# An antibody interface around a phenylalanine loop

A phenylalanine set among prolines marks this site on the target, a carboxypeptidase regulatory-like domain-containing protein from Planctomycetia. The binder is an antibody Fv. All structures and outcomes here are computed predictions that no measurement has verified.

Target sequence: MRSRCCRPRAASLGLVFGVLLFSGCGGTLDNTTHVSGTVTFDGKPLPAGMIVFEPDPAKGNRGQQGHADIKDGRFDTRSSGKGVAIGPQVVRITGGDGANPEPFTPFGKLLFEEHTVRLDVSKEPSAFQLDVPSPKHKKK

Starting design: VH: EVKLHQSGAELVNPGASVKISCKAPGYYDNNNYMEWVKQRPGHGLEWIGEIDTITGATNYNEKFKDKATFTADTSSNTAYMQLSSLTSDDSAVYYCAKNLHQYWGQGTTVTVSS VL: DIELTQSPSSMYASLGERVTITCKASQDLIYWLNWFQQKPGKSPKTLIYHADDLKDGVPSRFSGSGSGQDYSLIISSLEFEDMGIYYCLQNFRPPRTFGGGTKLELK

This is the structural model for those sequences.
């Protein structure tokens, strides 16, 4: 699976809107930033997956949904995704073993049901270290 | 291609229960989930939920959590959906599906007599 | 829940015509949008996954496009066997949800 965030777009005639030309790729919009980090599953790098940053409406946050691909336990919204809104987030992580990826199962065999964590994104670029516990540990 | 085989059509009385089976002959699976979908004329398609056929973990659409119960028998590669307290609104074609809806069963028609 | 709005709900088209069916989502699906076809009395048949990837064995006249919240299914030159109902499906997040369908009939 390939990232689609950086595909070139033709600018509209007579409309200069640099934000539209960079739709979630390369730059930041008003009240957005880029984030990076690591994701582990049961202490080991998550082989493949996706991380999604949703502004937390329960905390009054609004704005752009951001995302990135996870590869070998690393993600960066600049390289494989879309920038995130500043403020409280609901972060959702999907991941698999990365073995024998196929069109309908690009992360290989899924290792866990979608994992959710809440965190704050500041205006300054941040690096996060996130761990998804095993289902046995998580089900306490 | 993977072919999912569902149990046959059911004609049932209101208030009864019905159990639909879905067998995956010849196993190919990068995920363990079997999914269930309801289709009624005029109401489109609705995702009922899914079961991890290895662990038995379930995820139900909130709309169906009091209607449907999923089980699985790993030794026979068969998943089951039981529908309870049947009403005319439960008359539909029910599909199983696998691998994020890449593979679909042939459908099971449930008719609840009025 | 993520809502999918398909347009049109039905349409008539002539053989050889280019057909476009749209699906609008209530939030960014990134690329987790599938298209499938269903003929009367038959089970669904997946055509397109991940917005624009053609499933093996599906004729090349079918294609998908779109990103974010806006997706399209395109039939470049309509054939008789293409009549049926077309649905979009989001695989982004449970509960999985479907578009209302587009019935495609011969003009």
């Amino acid at each position: 699976m390939r990232s689609r965030c950086c595909r070139p777009r033709a600018a509209s005639l007579g409309l200069v809107f640099g934000v539209l030309l960079f739709s979630g790729c390369g730059g930041t919009l008003d009240n957005t930033t880029h984030v990076s980090g690591t994701v582990t599953f049961d202490g080991k790098p998550l082989p493949a997956g996706m991380i999604v940053f949703e502004p937390d409406p329960a905390k009054g946050n609004r704005g752009q949904q951001g995302h990135a691909d996870i590869k070998d336990g690393r993600f960066d919204t600049r390289s494989s995704g879309k920038g995130v809104a500043i403020g409280p987030q609901v972060v959702r992580i999907t991941g698999g073993d990365g073995a024998n990826p196929e069109p309908f199962t690009p992360f290989g065999k899924l290792l866990f049901e979608e994992h959710t964590v809440r965190l704050d994104v500041s205006k300054e670029p941040s690096a996060f270290q996130l761990d998804v516990p095993s289902p046995k540990h998580k089900k306490k | 291609e993977v072919k999912l085989h569902q149990s046959g059509a059911e004609l049932v009385n209101p208030g009864a229960s019905v159990k639909i089976s879905c067998k995956a002959p010849g196993y190919y699976d990068n995920n363990n989930y079997m999914e269930w979908v309801k289709q009624r004329p005029g109401h489109g398609l609705e995702w009922i939920g899914e079961i991890d056929t290895i662990t038995g973990a379930t995820n139900y659409n909130e709309k169906f959590k009091d209607k449907a119960t999923f089980t699985a028998d790993t030794s026979s590669n068969t998943a089951y959906m039981q529908l309870s307290s049947l009403t005319s609104d439960d008359s539909a074609v029910y599909y199983c599906a696998k691998n994020l809806h890449q593979y679909w069963g042939q459908g099971t028609t449930v008719t609840v007599s009025s | 829940d993520i809502e999918l709005t398909q347009s049109p709900s039905s349409m008539y088209a002539s053989l050889g015509e280019r057909v476009t069916i749209t699906c609008k989502a209530s939030q960014d699906l990134i690329y987790w949008l599938n298209w499938f076809q269903q003929k009367p009395g038959k089970s669904p048949k997946t055509l397109i996954y991940h917005a624009d990837d053609l499933k093996d064995g599906v004729p090349s006249r079918f294609s998908g496009s779109g990103s974010g919240q806006d997706y399209s299914l395109i039939i470049s030159s309509l054939e008789f066997e293409d009549m049926g109902i077309y649905y979009c499906l989001q695989n982004f997040r449970p509960p999985r949800t479907f578009g209302g369908g587009t019935k495609l009939e011969l003009k």

The prefixes H: and L: mark the binder's heavy and light chains, each numbered sequentially; unprefixed residues belong to the target. Each step mutates the parent, the best design so far, and is compared with it.

## The target loop and its flanks

Step 1. What does H:N30H + H:Y33F + L:Y49W do?

Result: It is predicted to destabilize the complex strongly and is dropped. In the parent, H:Asn30 hydrogen-bonds to Thr105 and the Asn100 backbone, H:Tyr33 grazes Glu113, and L:Tyr49 rests against Pro103 and Phe104. The variant cannot be placed reliably, and no single mutation can be blamed.

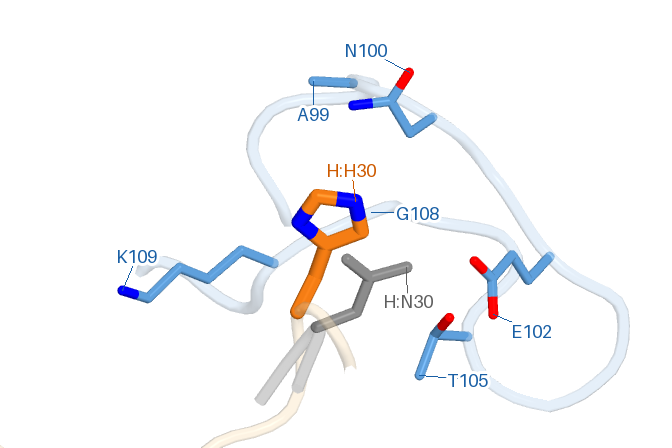
H:N30H overlaid on the parent's pose near Asn100 and Thr105, with the old side chain gray, the new orange and target residues blue. In every panel, a dashed line is a polar contact in that particular model; the text follows the consensus of the predictions, so the two can differ.

Step 2. How does L:Y49L fare alone?

Result: Strong destabilization is predicted, so tyrosine stays. No dependable pose emerges, but leucine, though hydrophobic, probably cannot reproduce the flat ring's fit against Pro103 and Phe104.

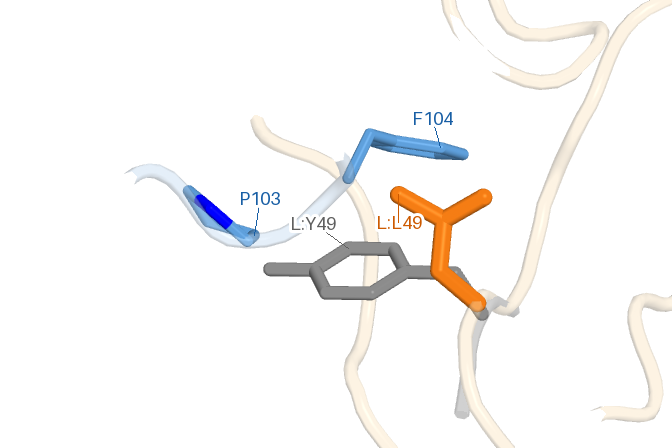
L:Y49L overlaid on the parent's pose beside Pro103 and Phe104.

Step 3. What follows from L:D28F + L:A51L + L:D52G?

Result: The set is predicted to destabilize the complex greatly and is discarded. It removes the charges pairing L:Asp28 with Lys82 and L:Asp52 with Arg4, and enlarges L:Ala51, which has no steady target contact. Lost salt bridges may contribute, but the new pose is uncertain.

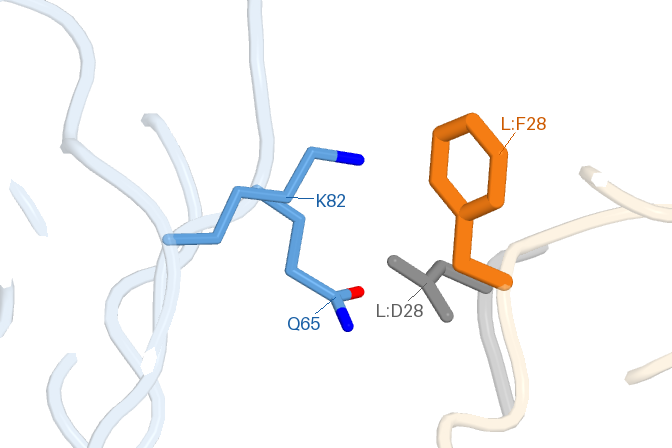
L:D28F overlaid on the parent's pose beside Gln65 and Lys82.

## Around Phe104

Step 4. How does the complex respond to H:D29S + H:H101F?

Result: The pair is predicted to stabilize it and is carried forward. Neither residue at H:29 holds a target contact, while H:Phe101, unlike the histidine, brushes Phe104. Elsewhere, L:Asp53 gains a salt bridge with Arg2. These contacts do not reveal which mutation helps.

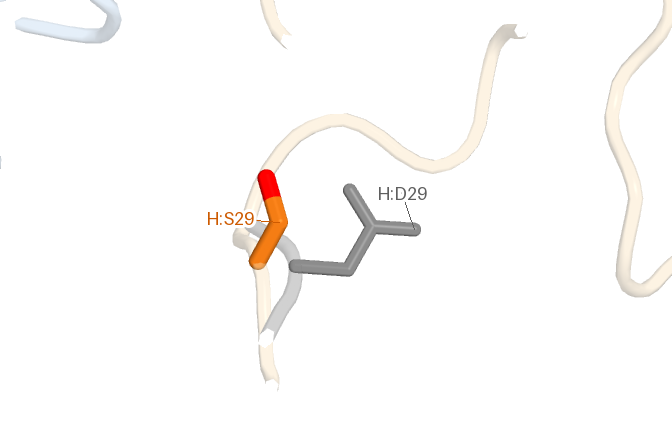
H:D29S, with no target residue near enough to draw.

Step 5. What happens with L:K55F?

Result: A large stabilization is predicted, making this the new parent. The lysine in CDR-L2 only skims Phe104, whereas phenylalanine lies against both Pro103 and Phe104. An aromatic face probably suits these nonpolar rings better than a flexible, charged chain. H:Asn99 also gains a hydrogen bond to Thr105, although L:Gln27 loses its bond to Gln65.

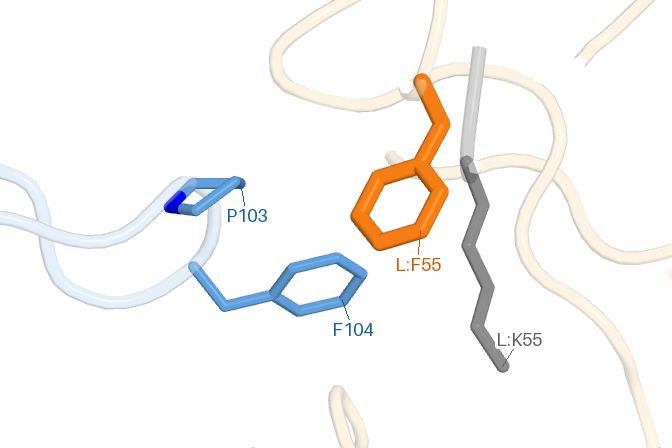
L:K55F beside Pro103 and Phe104.

Step 6. What is the effect of L:N34L?

Result: It is predicted to destabilize the complex strongly, so asparagine stays. Both side chains contact Phe104, but in the variant H:Asn99 loses Thr105 and H:Gln102 loses its packing with Pro103. Leucine may shift how the target loop sits against CDR-H3.

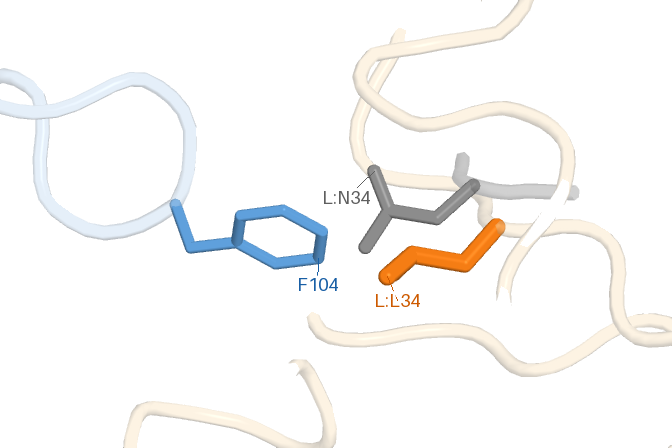
L:N34L beside Phe104.

## CDR-H1 and the light-chain surface

Step 7. How does H:N31S + H:I54E + L:R96Y compare?

Result: The combination is predicted to stabilize the complex and becomes the parent. H:Ser31 keeps the asparagine's faint contact with Leu110 but not with Thr105. The other positions make no lasting target contact before or after. L:Phe92 regains contact with Met50, but the contacts otherwise explain little.

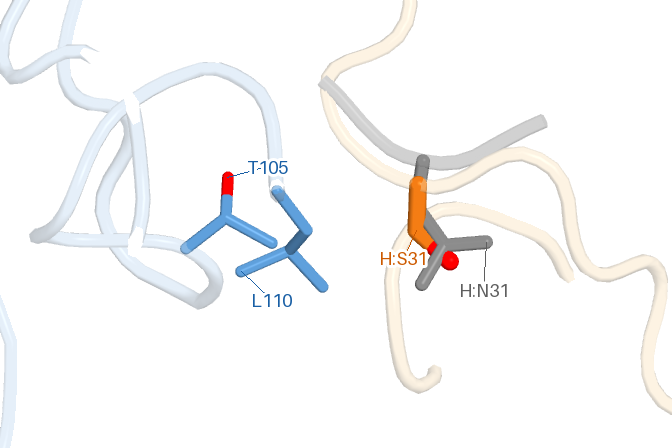
H:N31S near Thr105 and Leu110.

Step 8. What does H:N30D + H:Y33F do?

Result: Destabilization is predicted, and the parent stands. H:Asn30 hydrogen-bonds to Thr105 and the backbones of Asn100 and Lys109. Aspartate, whose side chain lacks a donor, loses these bonds and sits near the like-charged Glu102. H:Phe33 lacks the hydroxyl that bonds to Glu113. Either change could outweigh a new salt bridge between H:Glu54 and Lys109.

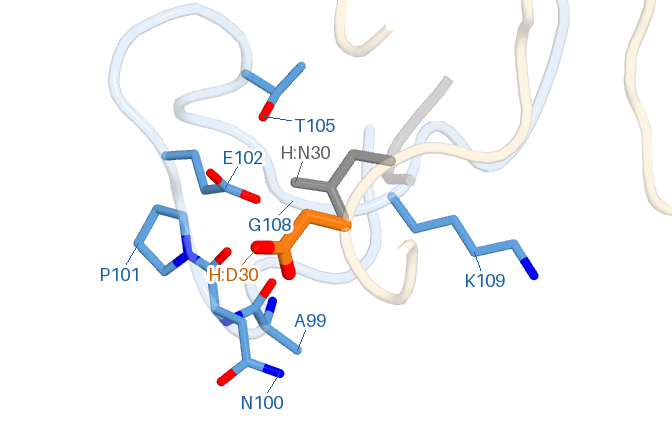
H:N30D among Asn100, Glu102, Thr105 and Lys109.

Step 9. What comes of L:N34F + L:Y49T?

Result: The pair is predicted to destabilize the complex severely and is dropped. Both original residues touch Phe104, and L:Tyr49 also meets Pro103. Crowding at L:34 or losing the ring at L:49 could be responsible, though there is no reliable pose to check.

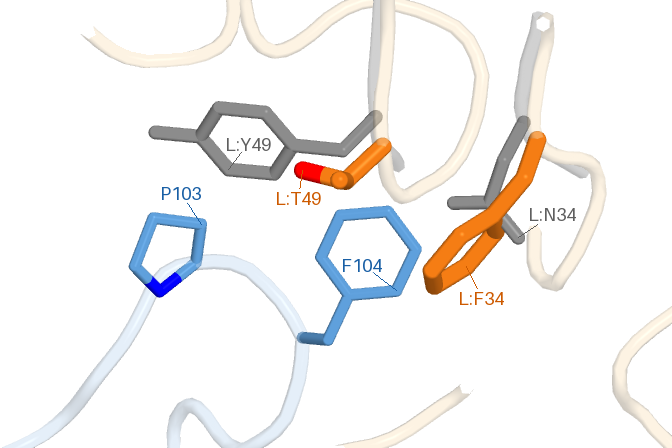
L:N34F + L:Y49T overlaid on the parent's pose beside Pro103 and Phe104.

Step 10. How does H:Y28A fare?

Result: Predicted stability is essentially unchanged, and the parent is kept. Alanine gives up the tyrosine's contact with Asn100, which therefore seems dispensable. Elsewhere, the H:Ser29 backbone gains a hydrogen bond to Lys109, while H:Asn99 loses its bond to Thr105.

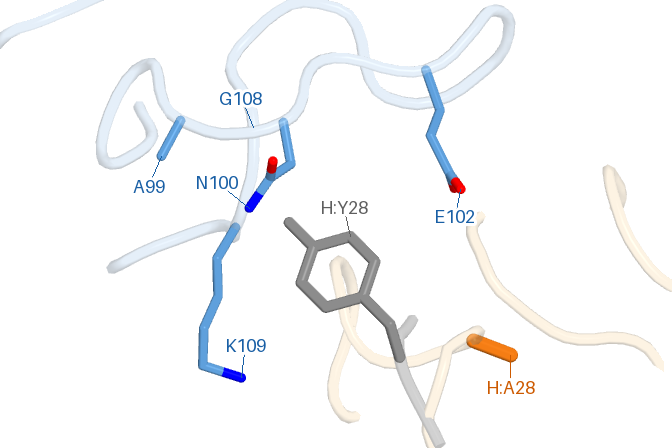
H:Y28A near Asn100, Glu102 and Lys109.

## CDR-H3 and the residues around the target loop

Step 11. What happens with H:N99T + H:Q102G?

Result: A large destabilization is predicted, so neither is kept. In the parent, H:Asn99 hydrogen-bonds to Thr105, while H:Gln102 bonds to Glu102 and the Phe104 backbone and lies against Pro103 and Phe104. Threonine and glycine make only glancing contact. New packing of H:Leu100 and H:Phe101 against Phe104 apparently cannot compensate.

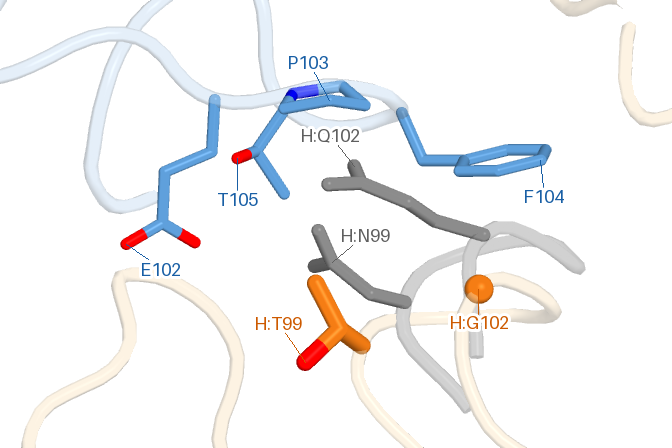
H:N99T + H:Q102G beside Glu102, Pro103, Phe104 and Thr105.

Step 12. What is the effect of H:N99S + L:N34Y?

Result: This pair is predicted to destabilize the complex and is set aside. The shorter serine loses the hydrogen bond to Thr105, while L:Tyr34 still contacts Phe104. H:Asn30 also loses its bonds to Lys109 and Leu110, suggesting that one or both mutations reseat the loop.

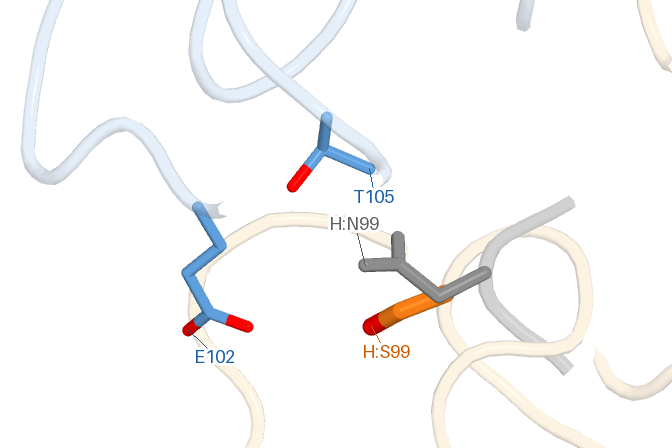
H:N99S near Glu102 and Thr105.

Step 13. How does the complex respond to L:Y49R?

Result: Arginine is predicted to destabilize it strongly, and tyrosine remains. The pose is unresolved, but a flexible, charged side chain is probably a poor substitute for a ring against Pro103 and Phe104.

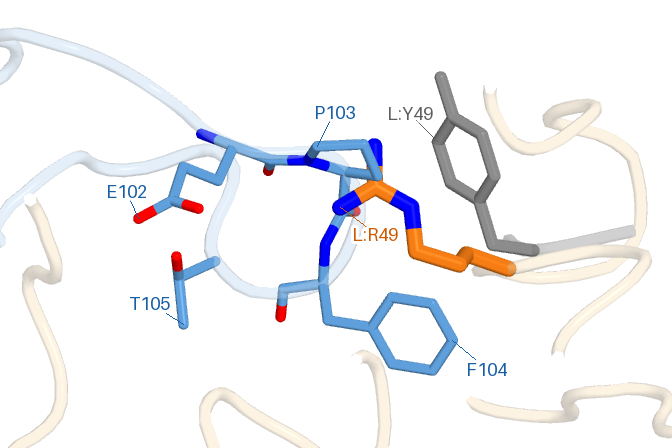
L:Y49R overlaid on the parent's pose near Glu102, Pro103 and Phe104.

Step 14. What does H:Y28N + L:Y49F do?

Result: The complex is predicted to be about as stable as before, so the parent stays. H:Asn28 loses the Asn100 contact, while L:Phe49 meets Pro103 and Phe104 as tyrosine does. The hydroxyl seems unnecessary, although gains elsewhere, including a salt bridge from L:Asp52 to Arg4, could mask a cost.

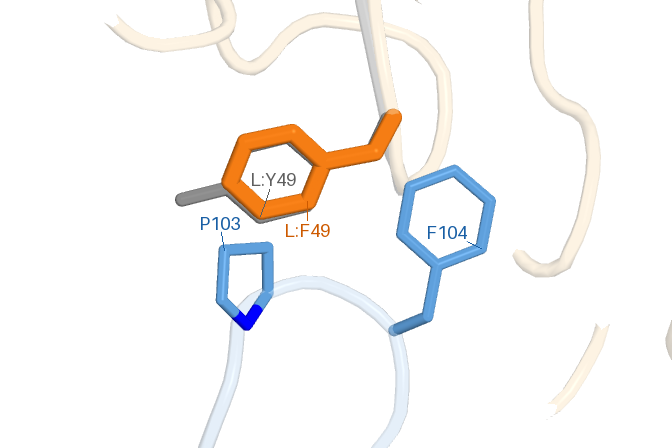
L:Y49F beside Pro103 and Phe104.

Step 15. What follows from H:N99L + H:Q102G?

Result: Strong destabilization is predicted, and the pair is dropped. Both new residues merely graze the loop, losing the hydrogen bonds to Glu102, Phe104 and Thr105. H:Asn30 and H:Tyr33 lose bonds too. Glycine is shared with step 11 but is never tested alone.

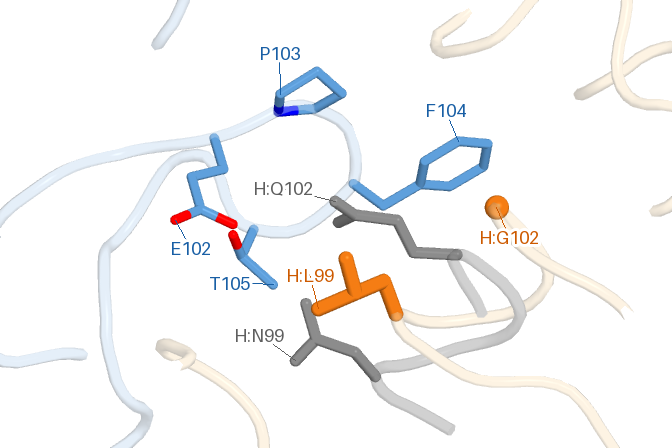
H:N99L + H:Q102G beside Glu102, Pro103, Phe104 and Thr105.

Step 16. How does H:S31R + L:D28G + L:F55V compare?

Result: It is predicted to destabilize the complex greatly and is discarded. L:Gly28 loses the Lys82 salt bridge, L:Val55 reaches Phe104 but no longer Pro103, and H:Arg31 brushes Thr105 instead of Leu110. H:Asn30 also loses its bonds to Lys109 and Leu110. A cost from removing the L:55 ring would fit step 5, but its share is unknown.

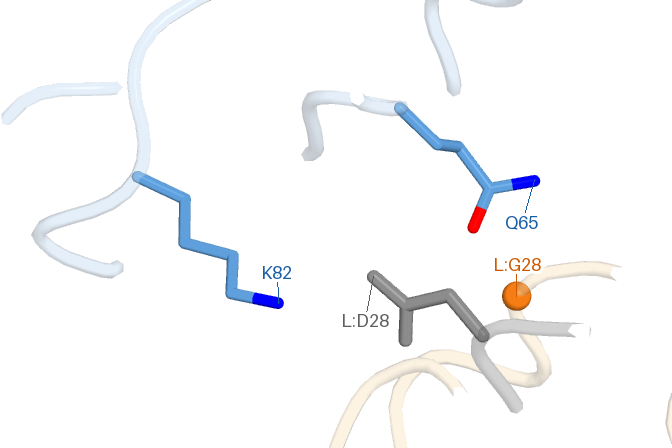
L:D28G beside Gln65 and Lys82.

## The whole interface

The best design carries H:D29S + H:N31S + H:I54E + H:H101F + L:K55F + L:R96Y, from steps 4, 5 and 7. Its complex is predicted to be far more stable than the starting one.

Final design: VH: EVKLHQSGAELVNPGASVKISCKAPGYYSNSNYMEWVKQRPGHGLEWIGEIDTETGATNYNEKFKDKATFTADTSSNTAYMQLSSLTSDDSAVYYCAKNLFQYWGQGTTVTVSS VL: DIELTQSPSSMYASLGERVTITCKASQDLIYWLNWFQQKPGKSPKTLIYHADDLFDGVPSRFSGSGSGQDYSLIISSLEFEDMGIYYCLQNFRPPYTFGGGTKLELK

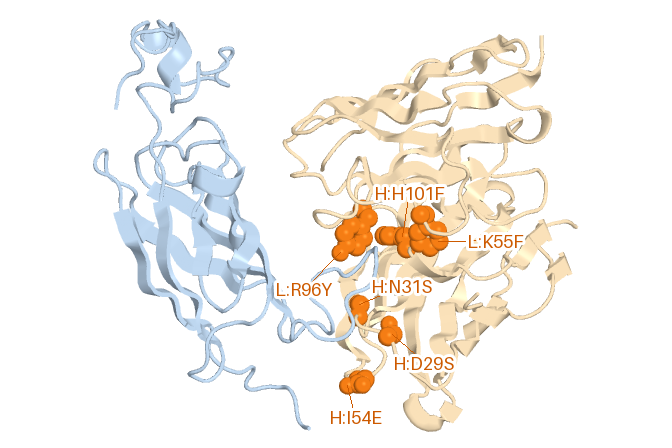
The final complex, with the target pale blue, the binder pale orange and side chains that differ from the start as orange spheres.

The predictions favor aromatic rings against Pro103 and Phe104: tyrosine or phenylalanine at L:49, and phenylalanine at L:55, the only gain traced to a single mutation. Hydrophobicity alone is not enough, since leucine fares much worse than tyrosine at L:49 or asparagine at L:34.

Along the loop's polar groups, they favor amides that can both donate and accept hydrogen bonds: H:Asn30, H:Asn99 and H:Gln102, although the evidence comes from combined mutations. Beside the loop, the model places nonpolar L:Ile30, L:Trp32 and L:Phe92 over the Met50 and Val52 patch, and pairs L:Arg93 with Glu54 and Glu114; these positions are untested. An acid at L:28 complements Lys82, while H:28 tolerates smaller residues.

The predictions argue against nonaromatic residues at L:49, bulky hydrophobic ones at L:34 and, less certainly, an acid at H:30 near Glu102 or removal of the CDR-H3 amides.